Design review of a minibinder for an archaeal VapC family toxin

The target is an archaeal VapC family toxin from a type II toxin-antitoxin system.

Target sequence: MALVGCLDTRFYFAHAQDEASWTRKVVNEASHRGSLIVSSTITIAELVSAMGTTAGLETTQLRVNSARLAGVNFIPLSEKIASKAGEMILKNSDLPLADAVIAATALDLTRGRVYTDDPHFQKITGIHVVWGRT

Starting minibinder: MKFAIDVIEDFFEKNEKITAEDAKELAKENDVSLTKLLYALDWLSGGNHSPDITAEEIIELLKED

Structure prediction before any mutation:
Amino acid sequence: MALVGCLDTRFYFAHAQDEASWTRKVVNEASHRGSLIVSSTITIAELVSAMGTTAGLETTQLRVNSARLAGVNFIPLSEKIASKAGEMILKNSDLPLADAVIAATALDLTRGRVYTDDPHFQKITGIHVVWGRT
Amino acid sequence: MKFAIDVIEDFFEKNEKITAEDAKELAKENDVSLTKLLYALDWLSGGNHSPDITAEEIIELLKED
Repeated sequence: MALVGCLDTRFYFAHAQDEASWTRKVVNEASHRGSLIVSSTITIAELVSAMGTTAGLETTQLRVNSARLAGVNFIPLSEKIASKAGEMILKNSDLPLADAVIAATALDLTRGRVYTDDPHFQKITGIHVVWGRT
Repeated sequence: MKFAIDVIEDFFEKNEKITAEDAKELAKENDVSLTKLLYALDWLSGGNHSPDITAEEIIELLKED
């Protein structure tokens, strides 16, 4: 079965841990034809800001490049996605902007499936949070 | 890229760690670019590389190519 999903920053951190074997299955699926595994480009900004001071910018860029070459599609913040993210925040004022952008990306491309453990996503209509499984 | 991932996964079925020399040998033995293998290694490990090959070593090897 073809796998569709949007990876947020939490997924990348879980994947970096030795004991997160389920993330390796998702990573391996990104290289298969018919699957669509994406991340918003806003996730690149989050990775750089979270990792750059400890791991260095080059190491962070290595991670992004590795994901891209493995088949992860990095989706730019389009006007359509930005507008939808804003609508989500109007409905849920506590929703962080980055989460809204990621959710809007998932609604557009992955049928709302987001690989995250962040509870903010659970309040968004049409979002299906996936964690600990493919 | 899928083949490079398979090569790395097969290696770790029989080995616990990988060195830069191992990666170079794997590339030659399987007729796959070293660049693709290094990216596969980084992606599959999530950046948690073994003590025998660091992110810095991977970056330097990629610059040589």

All structures and binding effects described here are computed predictions, not experimental measurements.

Variant 1. The binder edits are alanine 4 to proline in helix 1, aspartate 31 to asparagine in a loop, and serine 45 to threonine in helix 3. None of the old residues steadily touches the target. With these edits, predicted binding stays about flat. Only Thr45 reaches the target, grazing His15, so the interface probably changes little. The starting design is retained.

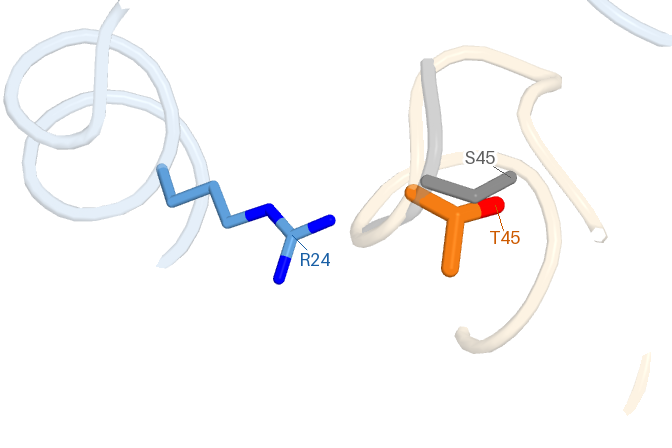
Serine 45 to threonine with target Arg24, showing the old side chain in gray, the new in orange and the target in blue. These views use one predicted model apiece and draw its polar contacts as dashes; the discussion ignores those that don't recur across predictions.

Variant 2. The edits are methionine 1 to phenylalanine and isoleucine 58 to leucine. Met1 has no steady contact, while Ile58 in helix 4 rests against target Leu62. The pair leaves predicted affinity roughly unchanged and is not kept. Leu58 preserves the hydrophobic contact, Phe1 meets target Leu69 and Ala70, and binder Trp43 gains a hydrogen bond to the target's Val27 backbone. Why these additions bring no gain is unclear.

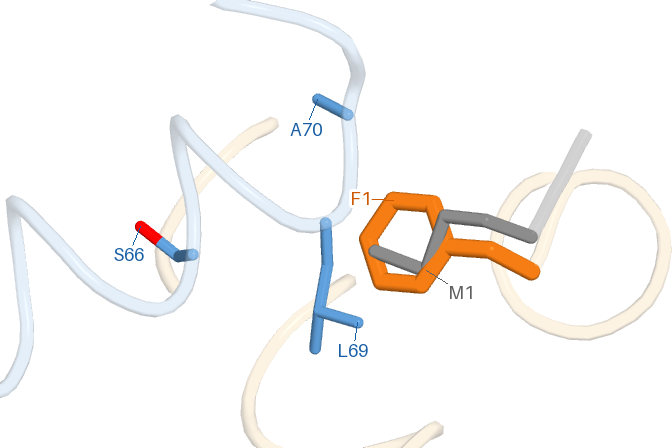
Methionine 1 to phenylalanine with target Ser66, Leu69 and Ala70.

Variant 3. The edits are tyrosine 39 to glutamine and glycine 46 to serine. Tyr39 in helix 3 lies against target Leu62, Asn65, Ser66 and Leu69, and Gly46 in the following loop brushes His15 and Ala16. Predicted affinity appears lower than that of the best design so far. No reliable pose emerges. Polar glutamine may cover the target's two leucines poorly, though the serine could also contribute.

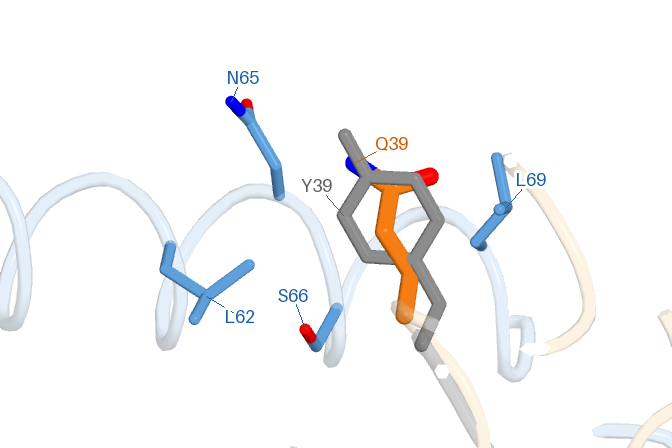
Tyrosine 39 to glutamine with target Leu62, Asn65, Ser66 and Leu69.

Variant 4. Helix 4 takes isoleucine 58 to arginine and leucine 62 to valine. Both old residues meet target Leu62, Ile58 closely and binder Leu62 only lightly. Against the target, this form is predicted to perform far worse than the best design so far. Its placement is uncertain. A charged side chain and a shortened one plausibly make a poor partner for the target's leucine.

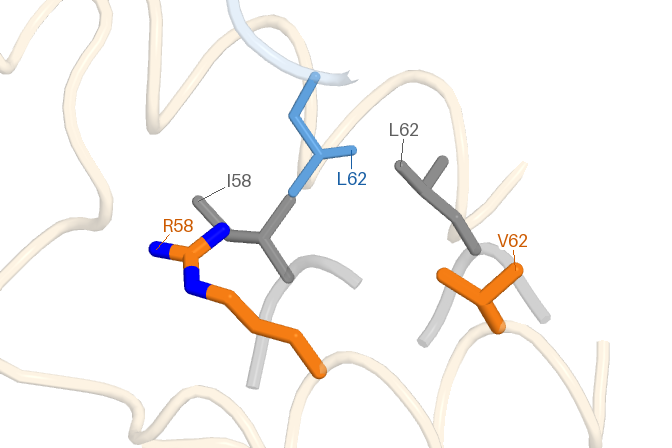
Isoleucine 58 to arginine and leucine 62 to valine with target Leu62.

Variant 5. The edits are tryptophan 43 to phenylalanine, glycine 46 to serine and glycine 47 to tryptophan. Trp43 in helix 3 contacts target Tyr12, Val27, Ser66, Ala67, Ala70 and Val72, with a backbone hydrogen bond involving His15. The loop glycines skim target His15 and Ala16 (Gly46) and Arg63 (Gly47). With all three edits, predicted binding falls sharply, and no dependable pose remains. Phenylalanine may underfill this largely hydrophobic site, while tryptophan may crowd the loop.

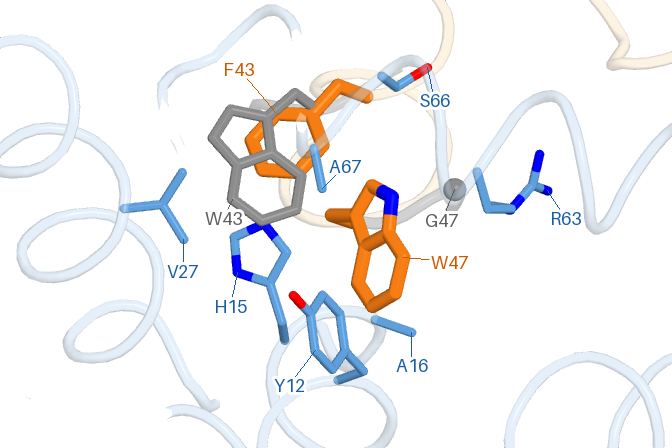
Tryptophan 43 to phenylalanine and glycine 47 to tryptophan with target residues including His15, Val27, Arg63 and Ser66.

Variant 6. The edits are asparagine 48 to aspartate and leucine 62 to tyrosine. Asn48, in the loop, hydrogen bonds to target Asp18, and binder Leu62 just reaches target Leu62. Together the edits greatly lower predicted affinity. The binding position is unresolved. Aspartate would replace a hydrogen bond donor with a negative charge facing another, and the larger tyrosine may also disturb helix 4.

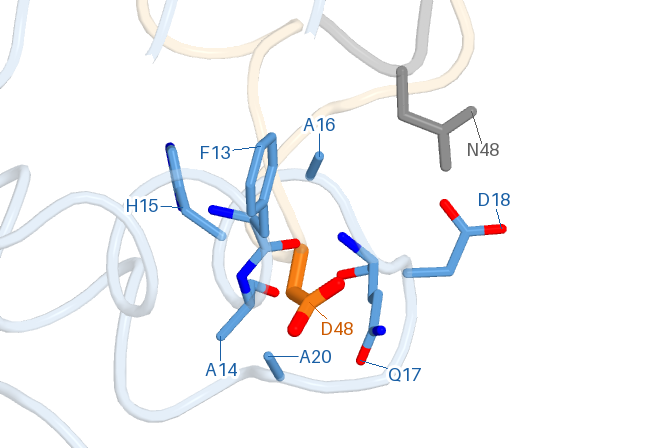
Asparagine 48 to aspartate, overlaid on the earlier design's pose, with target residues including Gln17 and Asp18.

Variant 7. The edits are methionine 1 to arginine and isoleucine 59 to glutamine. Met1 lacks a steady partner, and Ile59 in helix 4 leans on target Glu58. This variant's computed affinity seems lower than that of the best design so far. Its contacts cannot be assigned reliably. Ile59 may supply nonpolar packing against the glutamate's carbon chain that glutamine cannot match, but the arginine's effect is not separated.

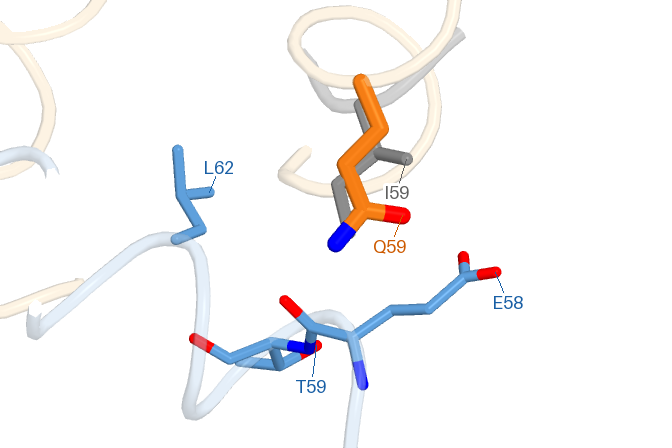
Isoleucine 59 to glutamine with target Glu58, Thr59 and Leu62.

Variant 8. The edits are lysine 36 to aspartate, tyrosine 39 to leucine and glycine 46 to proline. Lys36 in helix 3 has no steady contact, Tyr39 covers target Leu62, Asn65, Ser66 and Leu69, and Gly46 grazes His15 and Ala16. This form is predicted to perform better than the best design so far and replaces it, with all three edits carried forward. Asp36 meets target Leu69. Leu39 gives up target Leu62, keeps the other contacts and adds a backbone hydrogen bond with Ser66. Pro46 settles against target His15 and Ala16. A closer fit along helix 3 and its loop may explain the gain, though no single edit can take the credit.

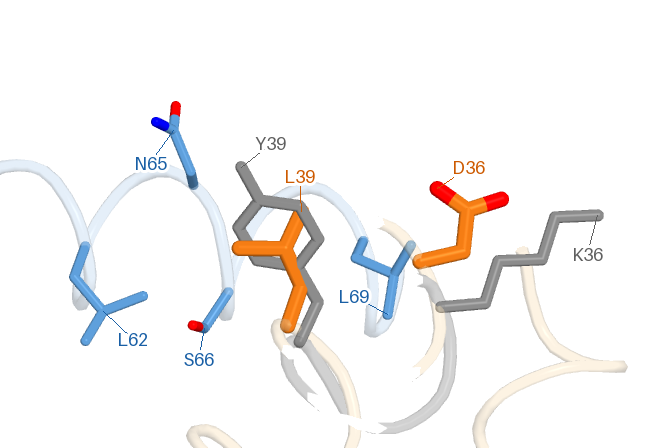
Tyrosine 39 to leucine and lysine 36 to aspartate with target Leu62, Asn65, Ser66 and Leu69.

Variant 9. The edits are alanine 40 to valine, leucine 44 to alanine and proline 46 to tyrosine. In helix 3, Ala40 skims target Leu69 and Leu44 skims Arg24, while Pro46 rests on His15 and Ala16. When these edits are applied, predicted binding drops steeply. No trustworthy pose is found. Valine and tyrosine may crowd the fit, and losing Leu44 may weaken support for the helix.

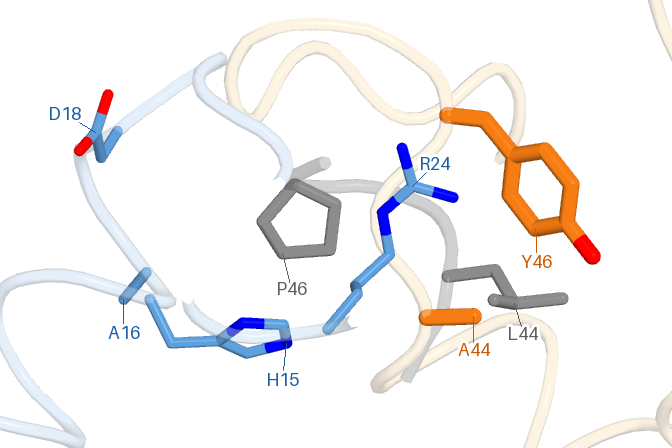
Proline 46 to tyrosine and leucine 44 to alanine, overlaid on the earlier design's pose, with target His15, Ala16, Asp18 and Arg24.

Variant 10. The edits are alanine 40 to tryptophan and isoleucine 59 to lysine. Ala40 lightly touches target Leu69, and Ile59 now contacts Glu58, Thr59 and Leu62. The combination sharply reduces predicted affinity and leaves the pose uncertain. Position 40 may have little spare room. Lysine could in principle pair with target Glu58, but would sacrifice isoleucine's compact nonpolar surface.

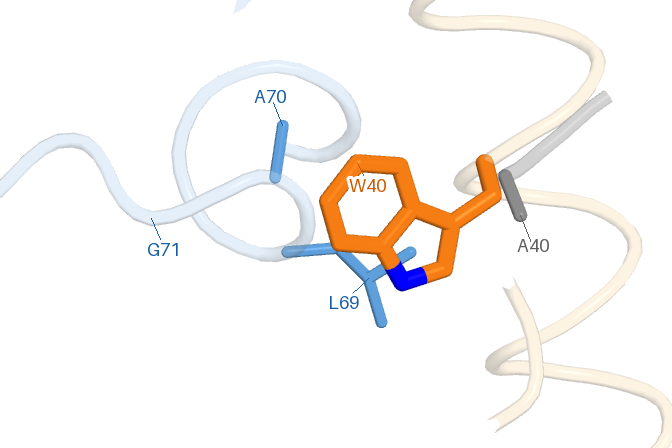
Alanine 40 to tryptophan, overlaid on the earlier design's pose, with target Leu69, Ala70 and Gly71.

Variant 11. The edits are leucine 39 to valine and isoleucine 58 to leucine. Leu39 contacts target Asn65, Ser66 and Leu69, and Ile58 contacts target Leu62. Predicted affinity appears far lower than that of the best design so far, with no reliable placement. Leu58 was tolerated in variant 2, although in a different background, so Val39 is the likelier cause. Valine has less reach and is less favorable in a helix.

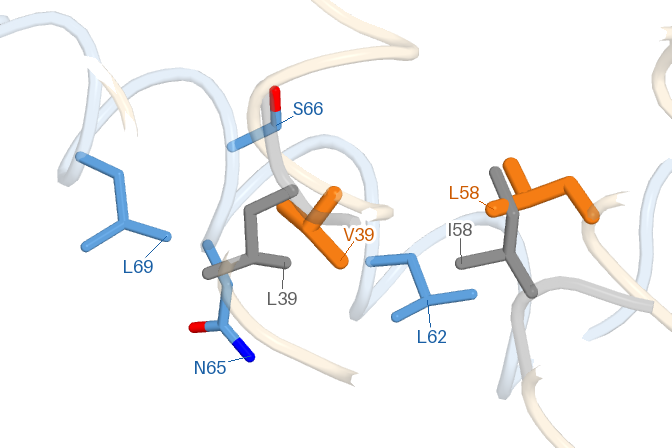
Leucine 39 to valine and isoleucine 58 to leucine with target Leu62, Asn65, Ser66 and Leu69.

Variant 12. The edits are leucine 39 to valine, leucine 44 to asparagine and proline 46 to valine. Leu39 sits against target Asn65, Ser66 and Leu69, Leu44 brushes Arg24, and Pro46 meets His15 and Ala16. This form is expected to bind far worse than the best design so far. Its pose is unresolved. The recurrence of Val39 suggests that hydrophobicity alone is insufficient there, although either accompanying edit may also hurt.

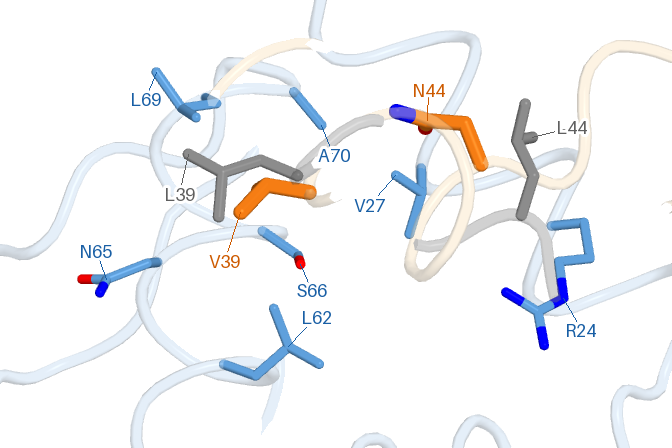
Leucine 39 to valine and leucine 44 to asparagine with target residues including Arg24, Asn65, Ser66 and Leu69.

Variant 13. The edits are aspartate 42 to serine and asparagine 48 to tryptophan. Asp42 in helix 3 forms a salt bridge with target Arg63, hydrogen bonds to Ser66 and touches Leu62. Asn48 no longer has a steady contact. With this pair, predicted binding falls a long way, and no credible pose results. Serine cannot balance the arginine's charge, a plausible cause, though tryptophan may also disrupt the loop.

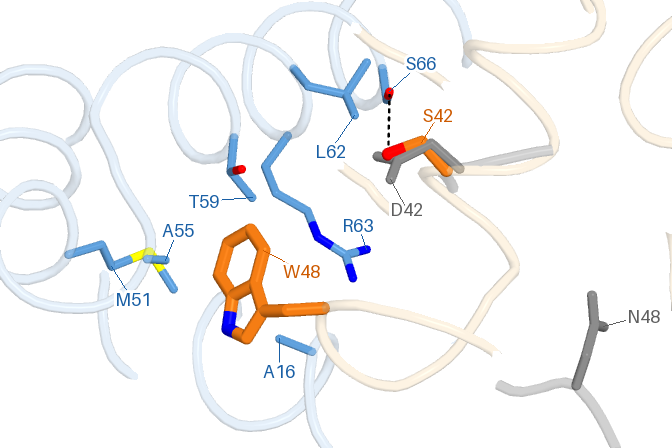
Aspartate 42 to serine and asparagine 48 to tryptophan with target residues including Leu62, Arg63 and Ser66.

Variant 14. Helix 4 takes alanine 55 to lysine and lysine 63 to arginine. Ala55 grazes target Thr59, Leu62 and Arg63, and binder Lys63 forms a salt bridge with target Glu58. The edits lower predicted affinity substantially. The new contacts are uncertain. Arginine preserves the charge at 63, so suspicion falls more on Lys55, which would put bulk and positive charge near the target's Arg63.

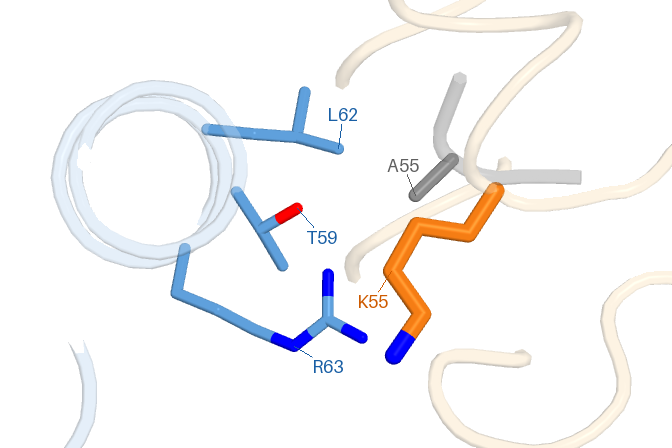
Alanine 55 to lysine with target Thr59, Leu62 and Arg63.

Variant 15. Helix 3 takes alanine 40 to leucine, aspartate 42 to glutamate and leucine 44 to valine. Ala40 and Leu44 lightly touch target Leu69 and Arg24 respectively, while Asp42 bonds with Arg63 and Ser66. Computed affinity seems far below that of the best design so far, and no pose is dependable. Glutamate keeps the charge but may be too long for the same bonds. Crowding at 40 or poorer packing at 44 could equally be responsible.

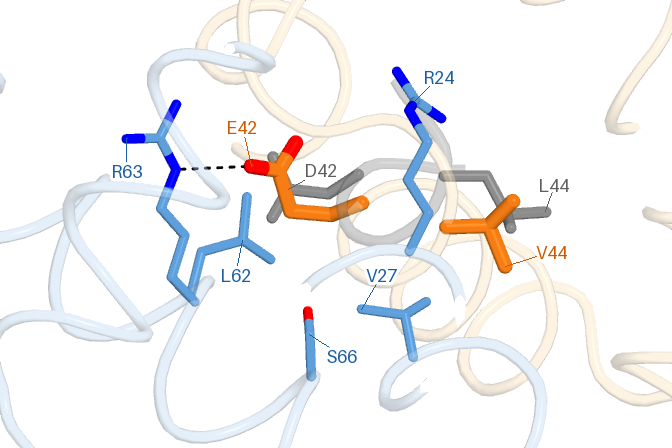
Aspartate 42 to glutamate and leucine 44 to valine with target Arg24, Val27, Leu62, Arg63 and Ser66.

Variant 16. The edits are isoleucine 5 to leucine and proline 46 to glutamine. Ile5 in helix 1 touches target Ala70, and Pro46 lies against His15 and Ala16. This form is predicted to perform far better than the best design so far, and both edits are carried forward. Leu5 reaches target Leu69 as well as Ala70, probably extending the hydrophobic contact. Gln46 keeps target His15 and exchanges Ala16 for Arg63. Its long, flexible side chain may span that gap better than serine, valine or tyrosine, but the two edits' contributions are not separated.

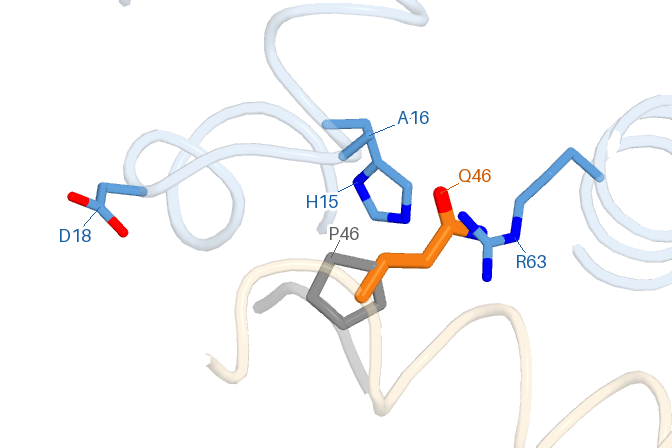
Proline 46 to glutamine with target His15, Ala16, Asp18 and Arg63.

Variant 17. The edits are aspartate 36 to alanine, leucine 44 to glutamine and lysine 63 to asparagine. Asp36 rests on target Leu69, Leu44 skims Arg24, and Lys63 pairs with Glu58. If these edits are made, binding is predicted to fall steeply. The variant cannot be placed reliably. Asparagine cannot form the salt bridge and alanine offers less contact surface. Every variant replacing Leu44 has also lost ground, perhaps reflecting a structural role.

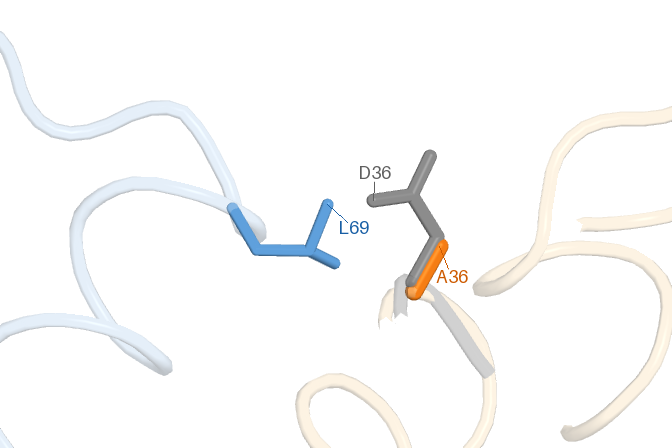
Aspartate 36 to alanine, overlaid on the earlier design's pose, with target Leu69.

Variant 18. The edits are aspartate 42 to phenylalanine and glycine 47 to serine. Asp42 bonds with target Arg63 and Ser66, and Gly47 now brushes the target from His15 through Asp18. The pair greatly reduces predicted affinity, leaving no trustworthy pose. Phenylalanine can make neither of aspartate's side-chain bonds, and the loop may need glycine's small size or backbone freedom.

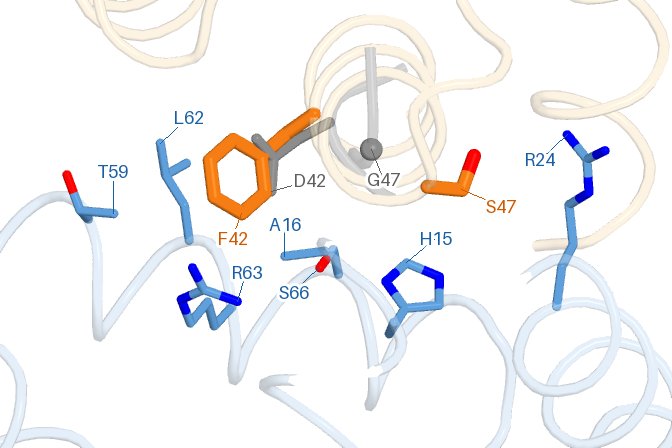
Aspartate 42 to phenylalanine and glycine 47 to serine with target residues including His15, Ala16, Arg63 and Ser66.

The best design overall is variant 16, predicted to bind far better than the start, with a confidently modelled interface. It differs from the start by Leu5, Asp36, Leu39 and Gln46.

Final minibinder: MKFALDVIEDFFEKNEKITAEDAKELAKENDVSLTDLLLALDWLSQGNHSPDITAEEIIELLKED

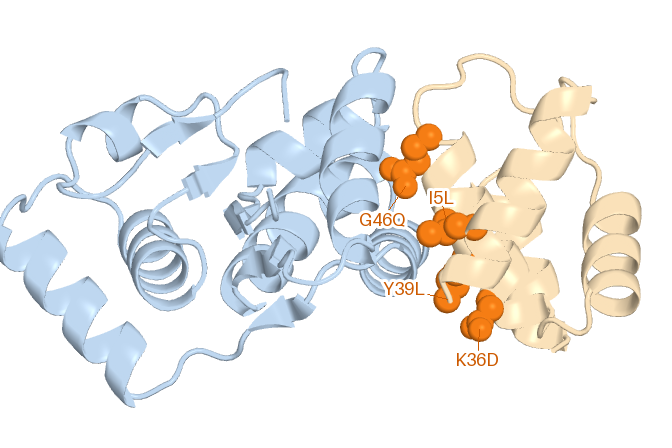
The final complex, with the target in pale blue, the binder in pale orange and side chains that differ from the start as orange spheres.

The predictions favor an interface centered on binder helix 3. It has a large aromatic, Trp43, against target His15, Val27, Ser66, Ala67 and Ala70, and a short acid, Asp42, bonding with Arg63 and Ser66. Leucine is favored at binder position 39, against target Asn65, Ser66 and Leu69. Binder Met1, Leu5 and Asp36 add to the cover over target Leu69, Lys2 touches Ser31, and Gln46 spans His15 and Arg63. In helix 4, the predictions favor aliphatic residues at 58 and 59 against target Leu62, with Lys63 opposite target Glu58.

Because edits always came in groups, the cautions are inferences. The predictions favor keeping binder positions 40 and 55 small, and retaining Asp42, Leu44 and Gly47. They argue against valine or glutamine at 39, a smaller ring at 43, polar or charged residues at 58 and 59, and an acid facing the target's Asp18.